# Substitutions in an antibody against a HicA family toxin

The target was a type II toxin-antitoxin system HicA family toxin from a Chloroflexota bacterium.

Target sequence: MDQPIRYRALLELVPHYGVFEDPRRGKGSERLWIRQLPDGSKRSIPVTCHHTGDVVGVGLVKAIRRRLLLTEKDGVPDEEFYARK

Starting antibody Fv, with the heavy chain (HC) and light chain (LC) each numbered sequentially: VH: EVQLVESGGGVVQPGRSLRLSCAASGFTFSDSVMHWVRQAPGKGLEWVAVILTEGNQKYYADSVKGRFTISRDNSKSTLYLQMNNLRAEDTAVYYCARGGRRRRRRRRRRGSTGLYWGQGTLVTVSS VL: QSVLTQPPSVSAAPGQKVTISCSGSSSRMRLYLISWYQQLPGTAPKLLIYDNNKRASGIPDRFSGSKSGTSATLGITGLQTGDEADYYCGTIDYVTQKYVFGGGTKLTVL

The two are predicted to dock like this:
């Protein structure tokens, strides 16, 4: 089950899965997050954050996980996703 | 026809360095994830490293991390493996392998896990 | 960390069917795509099956793949002496981003 998480905590979690912010993209509070996979697939999603302490709501967490292929359907169980340091 | 030709293998002393190359043809090199896989004499396949299509993401087996560097030159369709501080246990045939291709249209959630292999180059680390 | 386990060896007579199993160590591997490789003595590995059940180009239909849960199976029918080889399964661990091979299965045709 997905849950809200602080932006800073999410930023620290996602690099474990090969997700990074595109250094060539990002305007104001919008950042482009990219996941490249060793199977050749590439996924991206724009993520809006005004402050690193902001809470990313359940809806956006679901969209990020779905778009970046980080759901249980994709082989990343909820408990593993949220248990990252 | 996909072709992968490894070179640069040879006999070296422990602690020395060696650089392997893999010349690729018959496919769009820059769209493919590339791997190195090795096989010690009489043993199974051991994955060594992968480099993604743009060259900015790399992953290594724990046994080689910190000593080996995978790299690619997309303009020359060439994959490299720099092997530093070589040890006897690094003795193996080293294979270049083409992995998943970058998809321009999304028909599937995942790319392919299939690998296409070169013929290998032998590296022997011996005193 | 993901582990793929294969039996060390299997055998069957010419003309028979054999299956080779590849069992995943983790429940998340239920969703992973498995590939199969044939390595004839003294040669490089060759892709047989990709994405669980799709034959690579030029592979005869007597080679088949299937997957149920965390376990994948390579099937070979109409066994020939030329099928004696080592067979490996492989996949990507989508949590660690590393490729994983099974330990290999030696097929003897007797």
């Amino acid at each position: 089950m997905d849950q809200p998480i602080r932006y800073r905590a999410l930023l620290e979690l996602v690099p474990h899965y090969g997700v990074f912010e595109d250094p060539r993209r990002g305007k104001g509070s919008e950042r482009l997050w990219i996941r490249q996979l060793p199977d050749g697939s590439k996924r991206s999603i724009p993520v809006t954050c005004h402050h690193t302490g902001d809470v990313v709501g359940v809806g956006l967490v679901k969209a990020i996980r779905r778009r970046l292929l980080l759901t249980e359907k994709d082989g990343v169980p909820d408990e593993e996703f949220y248990a990252r340091k | 026809e996909v072709q992968l030709v490894e070179s640069g293998g040879g006999v070296v002393q422990p602690g020395r360095s060696l650089r392997l190359s893999c010349a690729a043809s018959g496919f769009t090199f820059s769209d493919s994830v590339m791997h190195w896989v090795r096989q010690a004499p009489g043993k199974g396949l051991e994955w060594v490293a992968v480099i993604l299509t743009e060259g900015n993401q790399k992953y290594y087996a724990d046994s080689v991390k910190g000593r080996f560097t995978i790299s690619r030159d997309n303009s020359k369709s060439t994959l490299y493996l720099q092997m530093n501080n070589l040890r006897a246990e690094d003795t193996a045939v080293y294979y270049c392998a083409r992995g998943g291709r970058r998809r321009r249209r999304r028909r599937r959630r995942r790319g392919s896990t299939g690998l296409y292999w070169g013929q290998g180059t032998l590296v022997t680390v011996s005193s | 960390q993901s582990v793929l386990t294969q039996p060390p060896s299997v055998s069957a007579a010419p003309g028979q069917k054999v299956t080779i199993s590849c069992s995943g160590s983790s429940s998340r591997m239920r969703l992973y795509l498995i590939s199969w490789y044939q390595q004839l003595p003294g040669t490089a590995p060759k892709l047989l099956i990709y994405d669980n059940n799709k034959r690579a180009s030029g592979i005869p239909d007597r080679f088949s793949g299937s997957k149920s849960g965390t376990s994948a199976t390579l099937g070979i029918t109409g066994l020939q002496t030329g099928d004696e080889a080592d067979y490996y399964c492989g996949t990507i661990d989508y949590v660690t981003q590393k490729y994983v091979f099974g330990g290999g299965t030696k097929l003897t045709v007797l």

All structures and binding effects described here were computed, not measured.

## CDR-H2 and the target's strands

Round 1 introduced HC G55R, which was predicted to stabilize the complex greatly. The glycine in CDR-H2 had made no lasting contact, whereas the arginine lay against target F20, a strand residue. HC E54 also came to rest on that ring, and the backbones of HC T53 and E54 formed hydrogen bonds to target Q36. Packing was lost between HC L52 and target L37, HC R110 and target D74, and LC R28 and target P77.

Arginine's long side chain can cover an aromatic ring, and this probably helped seat the whole loop against the strands. The variant became the working design.

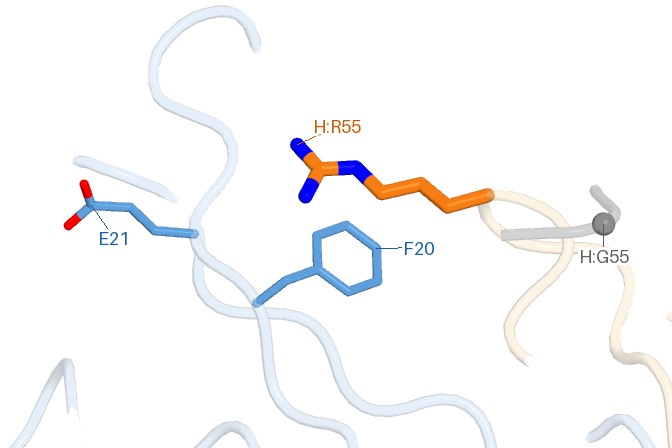
HC G55R beside target F20 and E21, with the old binder laid onto the new pose, the old side chain gray, the new one orange and target residues blue. Dashes in these pictures mark polar contacts in a single prediction; the text goes by what most predictions agree on, which may be fewer bonds.

## The light chain and the flanking heavy-chain loops

In round 2, LC L31F came out far behind the working design in the prediction and was discarded. The leucine in CDR-L1 had only grazed the helical target residues K73 and D74, and the phenylalanine found no steady partner. A rigid ring may fit this edge poorly, but so small a change in contacts did not explain so large a loss.

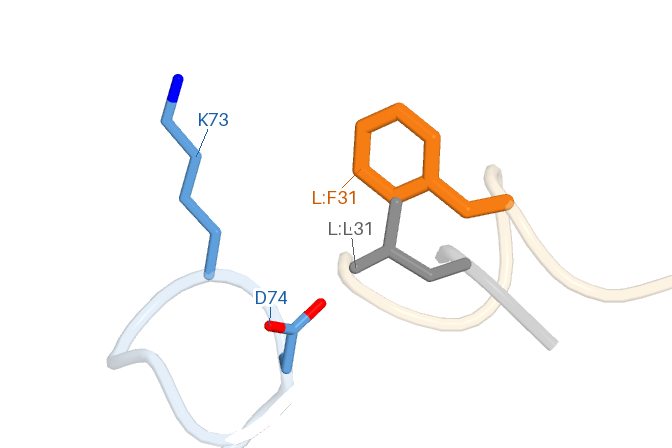
LC L31F with target K73 and D74.

Round 3 tested LC V95Q, which ranked worse and was not kept. The valine in CDR-L3 had nestled against G75 and V76 in a target loop, while the glutamine instead touched and hydrogen-bonded to target E80. Elsewhere, the gains included a salt bridge from HC R110 to target D74, but HC V33 lost its hold on target P38. The new polar contacts apparently did not repay the loss of compact, nonpolar packing.

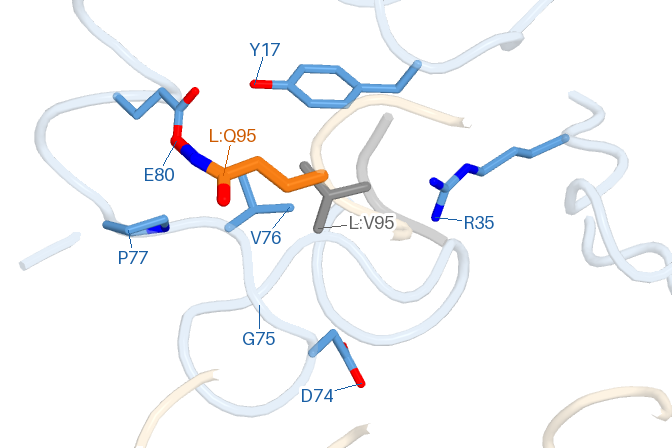
LC V95Q with target Y17, R35, D74, G75, V76, P77 and E80.

HC S112N, in round 4, left the ranking about the same and was not adopted. Serine and asparagine alike merely brushed target D39 from this CDR-H3 position, so the larger polar group had little to work with.

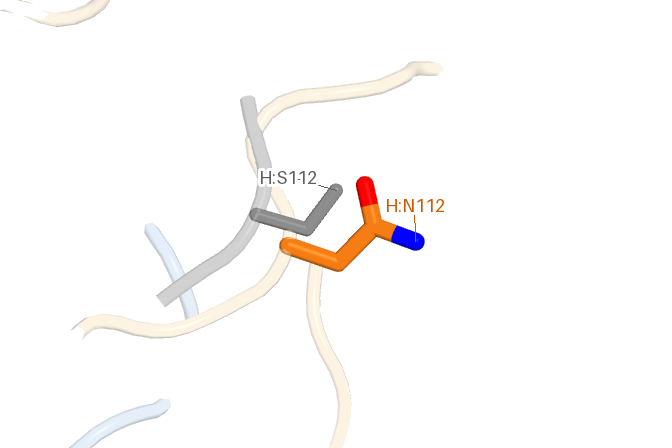
HC S112N, with no target residue close enough to be drawn.

Round 5 returned to CDR-L1 with LC L31N, which came out level in the prediction. The asparagine replaced leucine's glancing contacts with a hydrogen bond to the backbone of target K73. Together with round 2, this suggested that shape mattered more here than polarity, since asparagine is close to leucine in size and branching. The working design kept leucine.

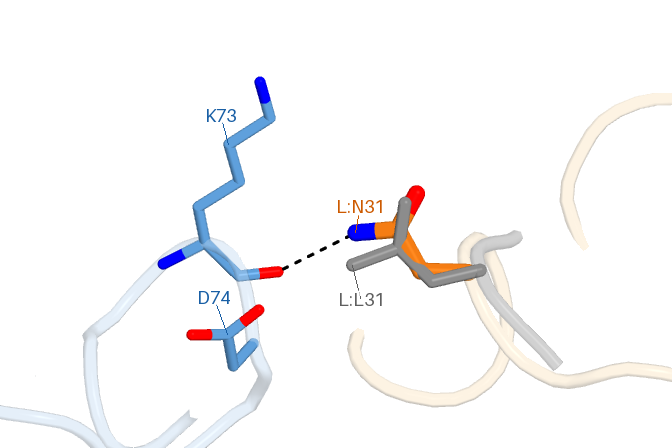
LC L31N with target K73 and D74.

## Around target Q36 and P38

In round 6, HC L52N was predicted to destabilize the complex severely and was dropped. The leucine in CDR-H2 had rested against both target Q36 and P38. The asparagine stayed on Q36 and hydrogen-bonded to it, but no longer reached P38. HC V33 also left that proline, while LC I92 and V95 lost contact with target D39 and G75, respectively.

Gains elsewhere, including a salt bridge between LC R28 and target E80, did not compensate. The exchange that was tolerated at LC position 31 was costly here, probably because this leucine supplied nonpolar packing in the middle of the interface.

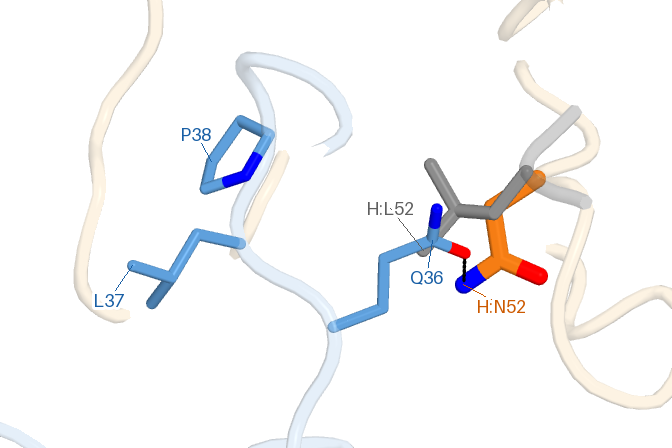
HC L52N with target Q36, L37 and P38.

LC Q97R ranked worse in round 7, and the glutamine stayed. From CDR-L3, it had hydrogen-bonded to the backbone of target Y17 and touched target P38. The arginine preserved both interactions, added a bond to the backbone of target H16 and lay along target Y17 and G18. However, it also brought a positive charge close to target R35, and repulsion plausibly outweighed the extra contacts.

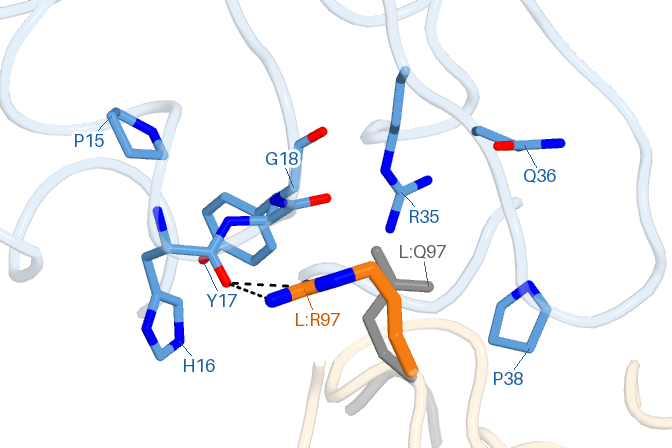
LC Q97R with target P15, H16, Y17, G18, R35, Q36 and P38.

## The arginines of CDR-H3 and CDR-L1

Round 8 tried HC R104S, with no appreciable change in rank. Neither residue engaged the target steadily, suggesting that this charge in CDR-H3 contributed little. The working design was unchanged.

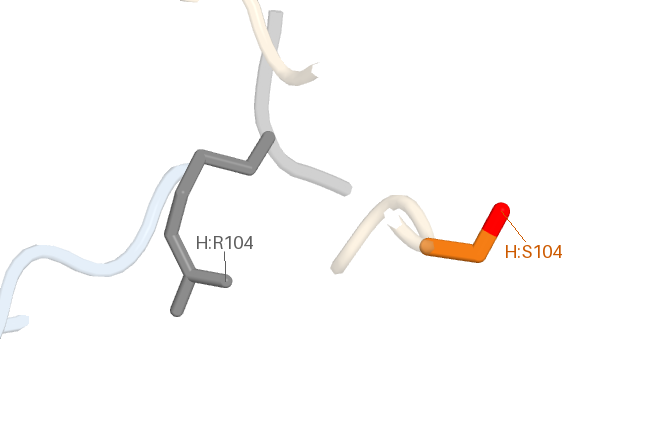
HC R104S, with the old binder laid onto the new pose and no target residue close enough to be drawn.

In round 9, LC R28S came out roughly even in the prediction and was set aside. The arginine in CDR-L1 had leaned on target G75 and hydrogen-bonded to its backbone, whereas serine only skimmed target K73, D74 and G75. The lost bond seemed dispensable, as bonds at an edge open to water often are.

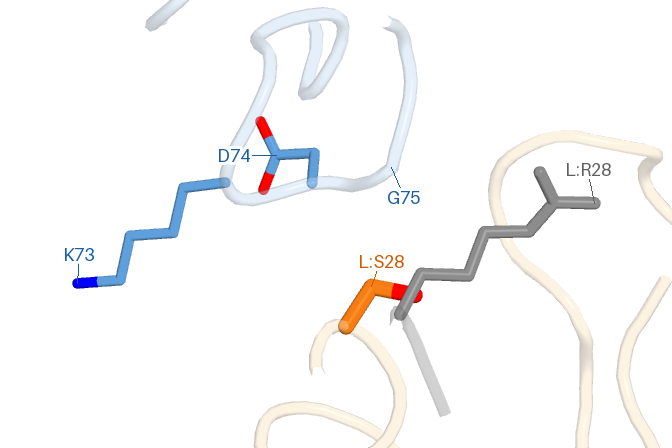
LC R28S with target K73, D74 and G75.

HC R103F ranked about the same in round 10 and was not retained. The arginine's faint contact with target G40 and S41 disappeared, and the phenylalanine found no surface to settle on. The backbone of HC R108 gained a hydrogen bond to target R43, and HC R110 formed a salt bridge with target D74, without evident benefit.

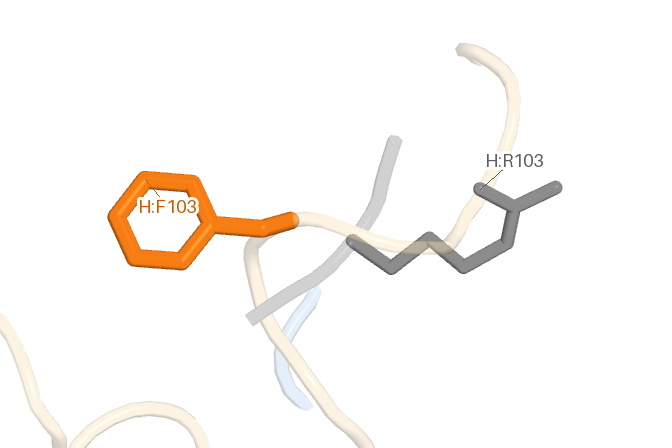
HC R103F, with no target residue close enough to be drawn.

## Heavy-chain positions near the target's P38–D39 loop

Round 11 examined HC G100H, which was predicted neither to stabilize nor to destabilize the complex noticeably. The glycine in CDR-H3 had lain just within reach of target D39 and G40, and the histidine made no persistent contact. The added bulk seemed to be accommodated without being used, and glycine remained.

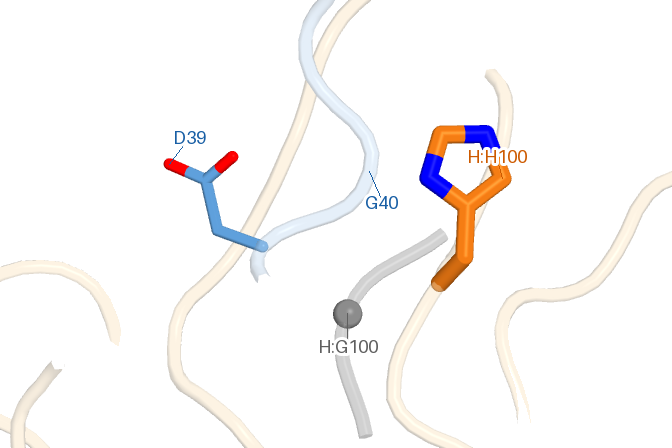
HC G100H with target D39 and G40.

In round 12, HC V33A came out behind in the prediction and was discarded. Both residues contacted target P38 from CDR-H1, and the variant even gained a backbone hydrogen bond between HC S112 and target D39. Alanine lacks two of valine's carbons, so it probably filled the space beside the proline less completely.

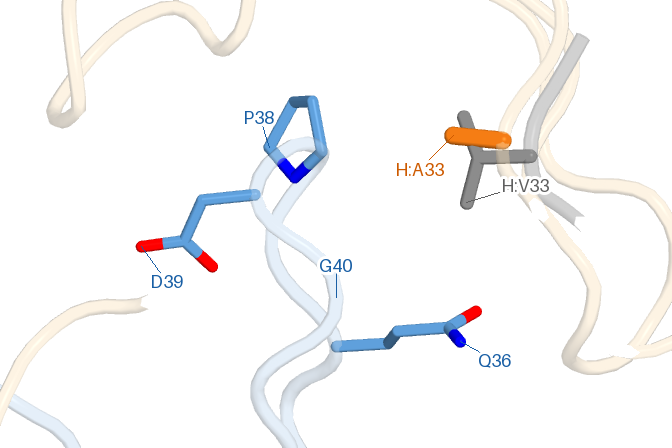
HC V33A with target Q36, P38, D39 and G40.

## CDR-H3 and CDR-L3

HC G111D, in round 13, was predicted to destabilize the complex and was not kept. Neither residue held a steady contact, so the contacts offered no explanation. The loop may have needed glycine's flexibility. Charge repulsion was another possibility, since this position's backbone had bonded to the acidic target D39 in the starting design.

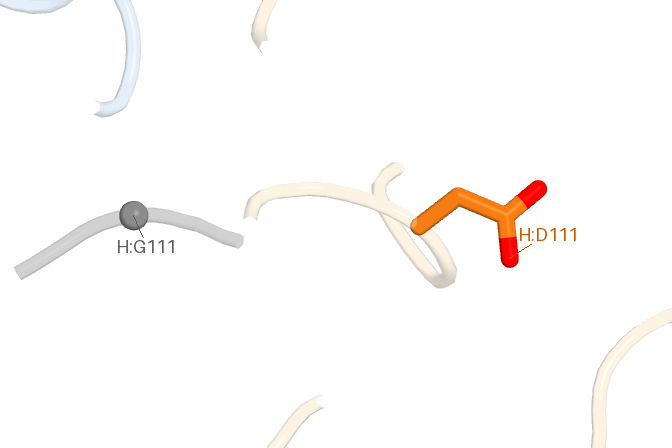
HC G111D, with the old binder laid onto the new pose and no target residue close enough to be drawn.

Round 14 brought HC R108Q, which ranked alongside the working design without replacing it. Neither side chain had a regular partner on the target, although LC V95 picked up a contact with target Y17. Like HC R103 and R104, this arginine appeared individually expendable.

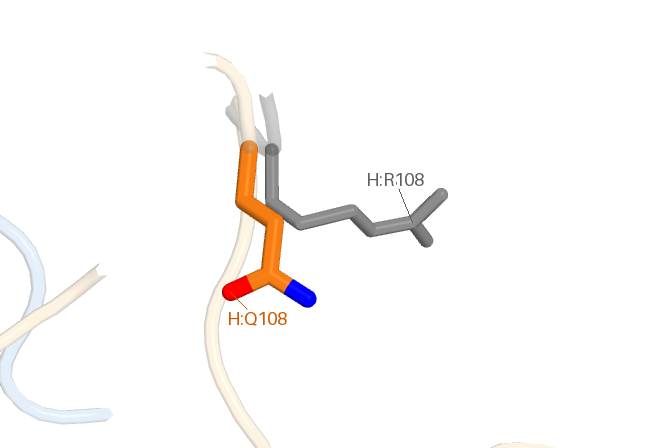
HC R108Q, with no target residue close enough to be drawn.

In round 15, LC Y94H made little difference to the ranking, and tyrosine stayed. The tyrosine in CDR-L3 had lain against target L37 and D39 and hydrogen-bonded to D39. Histidine gave up these contacts but preserved the hydrogen bond from its own backbone to target R35. The main chain may therefore have mattered more here than the identity of the ring.

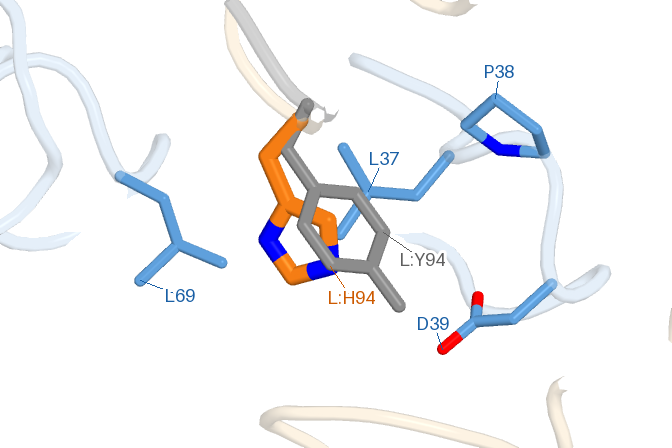
LC Y94H with target L37, P38, D39 and L69.

Round 16 introduced HC G99P, which came out ahead in the prediction. The glycine at the base of CDR-H3 had made no lasting contact, whereas the proline pressed against target D39. HC H35 now touched target P38 and hydrogen-bonded to its backbone, while HC V33 shifted from that residue to target G40. HC Q57 lost its packing with target F20, and LC Y94 its bond to target D39.

Proline adds a small nonpolar surface and restricts the backbone, which may have shaped a better cradle for the target loop. This variant became the working design.

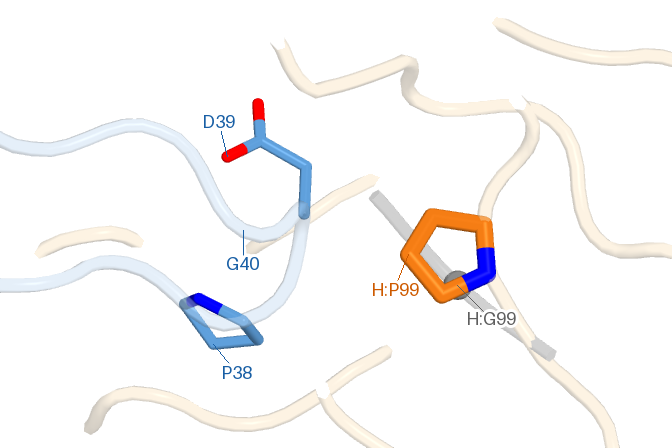
HC G99P with target P38, D39 and G40, with the old binder laid onto the new pose.

In round 17, HC S112G ranked about the same as the new working design and was not adopted. Serine had only brushed target D39, while glycine made a hydrogen bond to it through the main chain. As in round 4, the side chain at this position seemed to matter little.

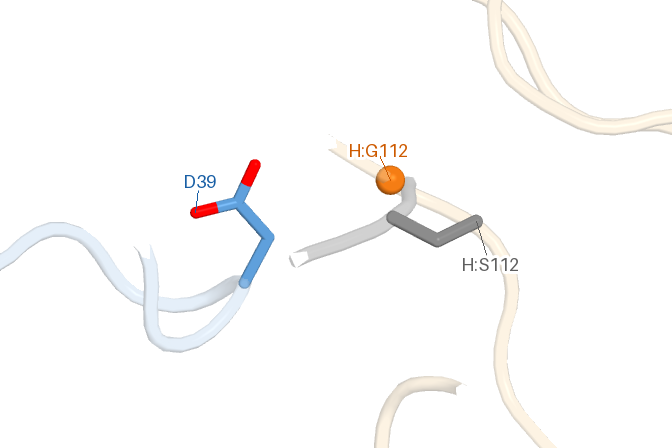
HC S112G with target D39.

## What the predictions favor for this target

The best design carried HC G55R/G99P and ranked far better than the starting antibody, with a confidently predicted interface.

Final sequences: VH: EVQLVESGGGVVQPGRSLRLSCAASGFTFSDSVMHWVRQAPGKGLEWVAVILTERNQKYYADSVKGRFTISRDNSKSTLYLQMNNLRAEDTAVYYCARPGRRRRRRRRRRGSTGLYWGQGTLVTVSS VL: QSVLTQPPSVSAAPGQKVTISCSGSSSRMRLYLISWYQQLPGTAPKLLIYDNNKRASGIPDRFSGSKSGTSATLGITGLQTGDEADYYCGTIDYVTQKYVFGGGTKLTVL

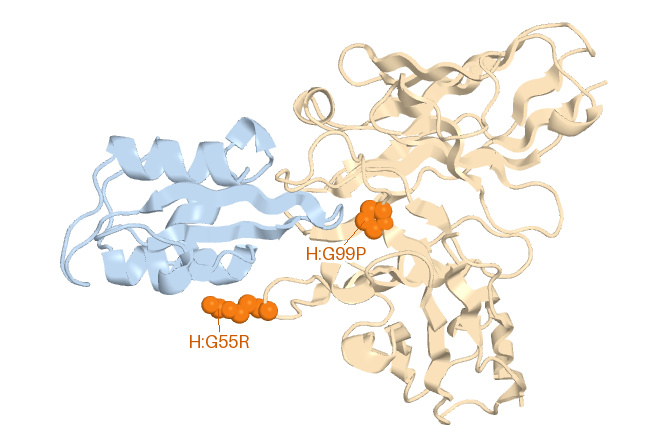
The final complex, with the target pale blue, the binder pale orange and the side chains that differ from the start as orange spheres.

The predictions favored a close fit around target R35 through G40, extended onto target F20. On the heavy chain, that meant a long arginine at position 55 to cover F20, a nonpolar leucine at 52 beside Q36, and valine at 33 and proline at 99 against the target loop. HC H35, T53, E54 and Q57 supplied hydrogen bonds, and E54 formed salt bridges with target R25 and K42, although none of these binder positions was varied.

On the light chain, the predictions favored compact, nonpolar V95 against target G75 and V76, and neutral Q97 near target R35. LC I92, also untested, lay against target P38 and D39. LC positions 28 and 94 and HC positions 100, 103, 104, 108 and 112 tolerated the substitutions tried but gained nothing from them.

The changes to avoid, by these predictions, were polar replacements for HC L52 or LC V95, a smaller residue at HC 33, a positive charge near target R35, phenylalanine at LC 31 and aspartate at HC 111. Extra hydrogen bonds did not make up for lost packing or a misplaced charge.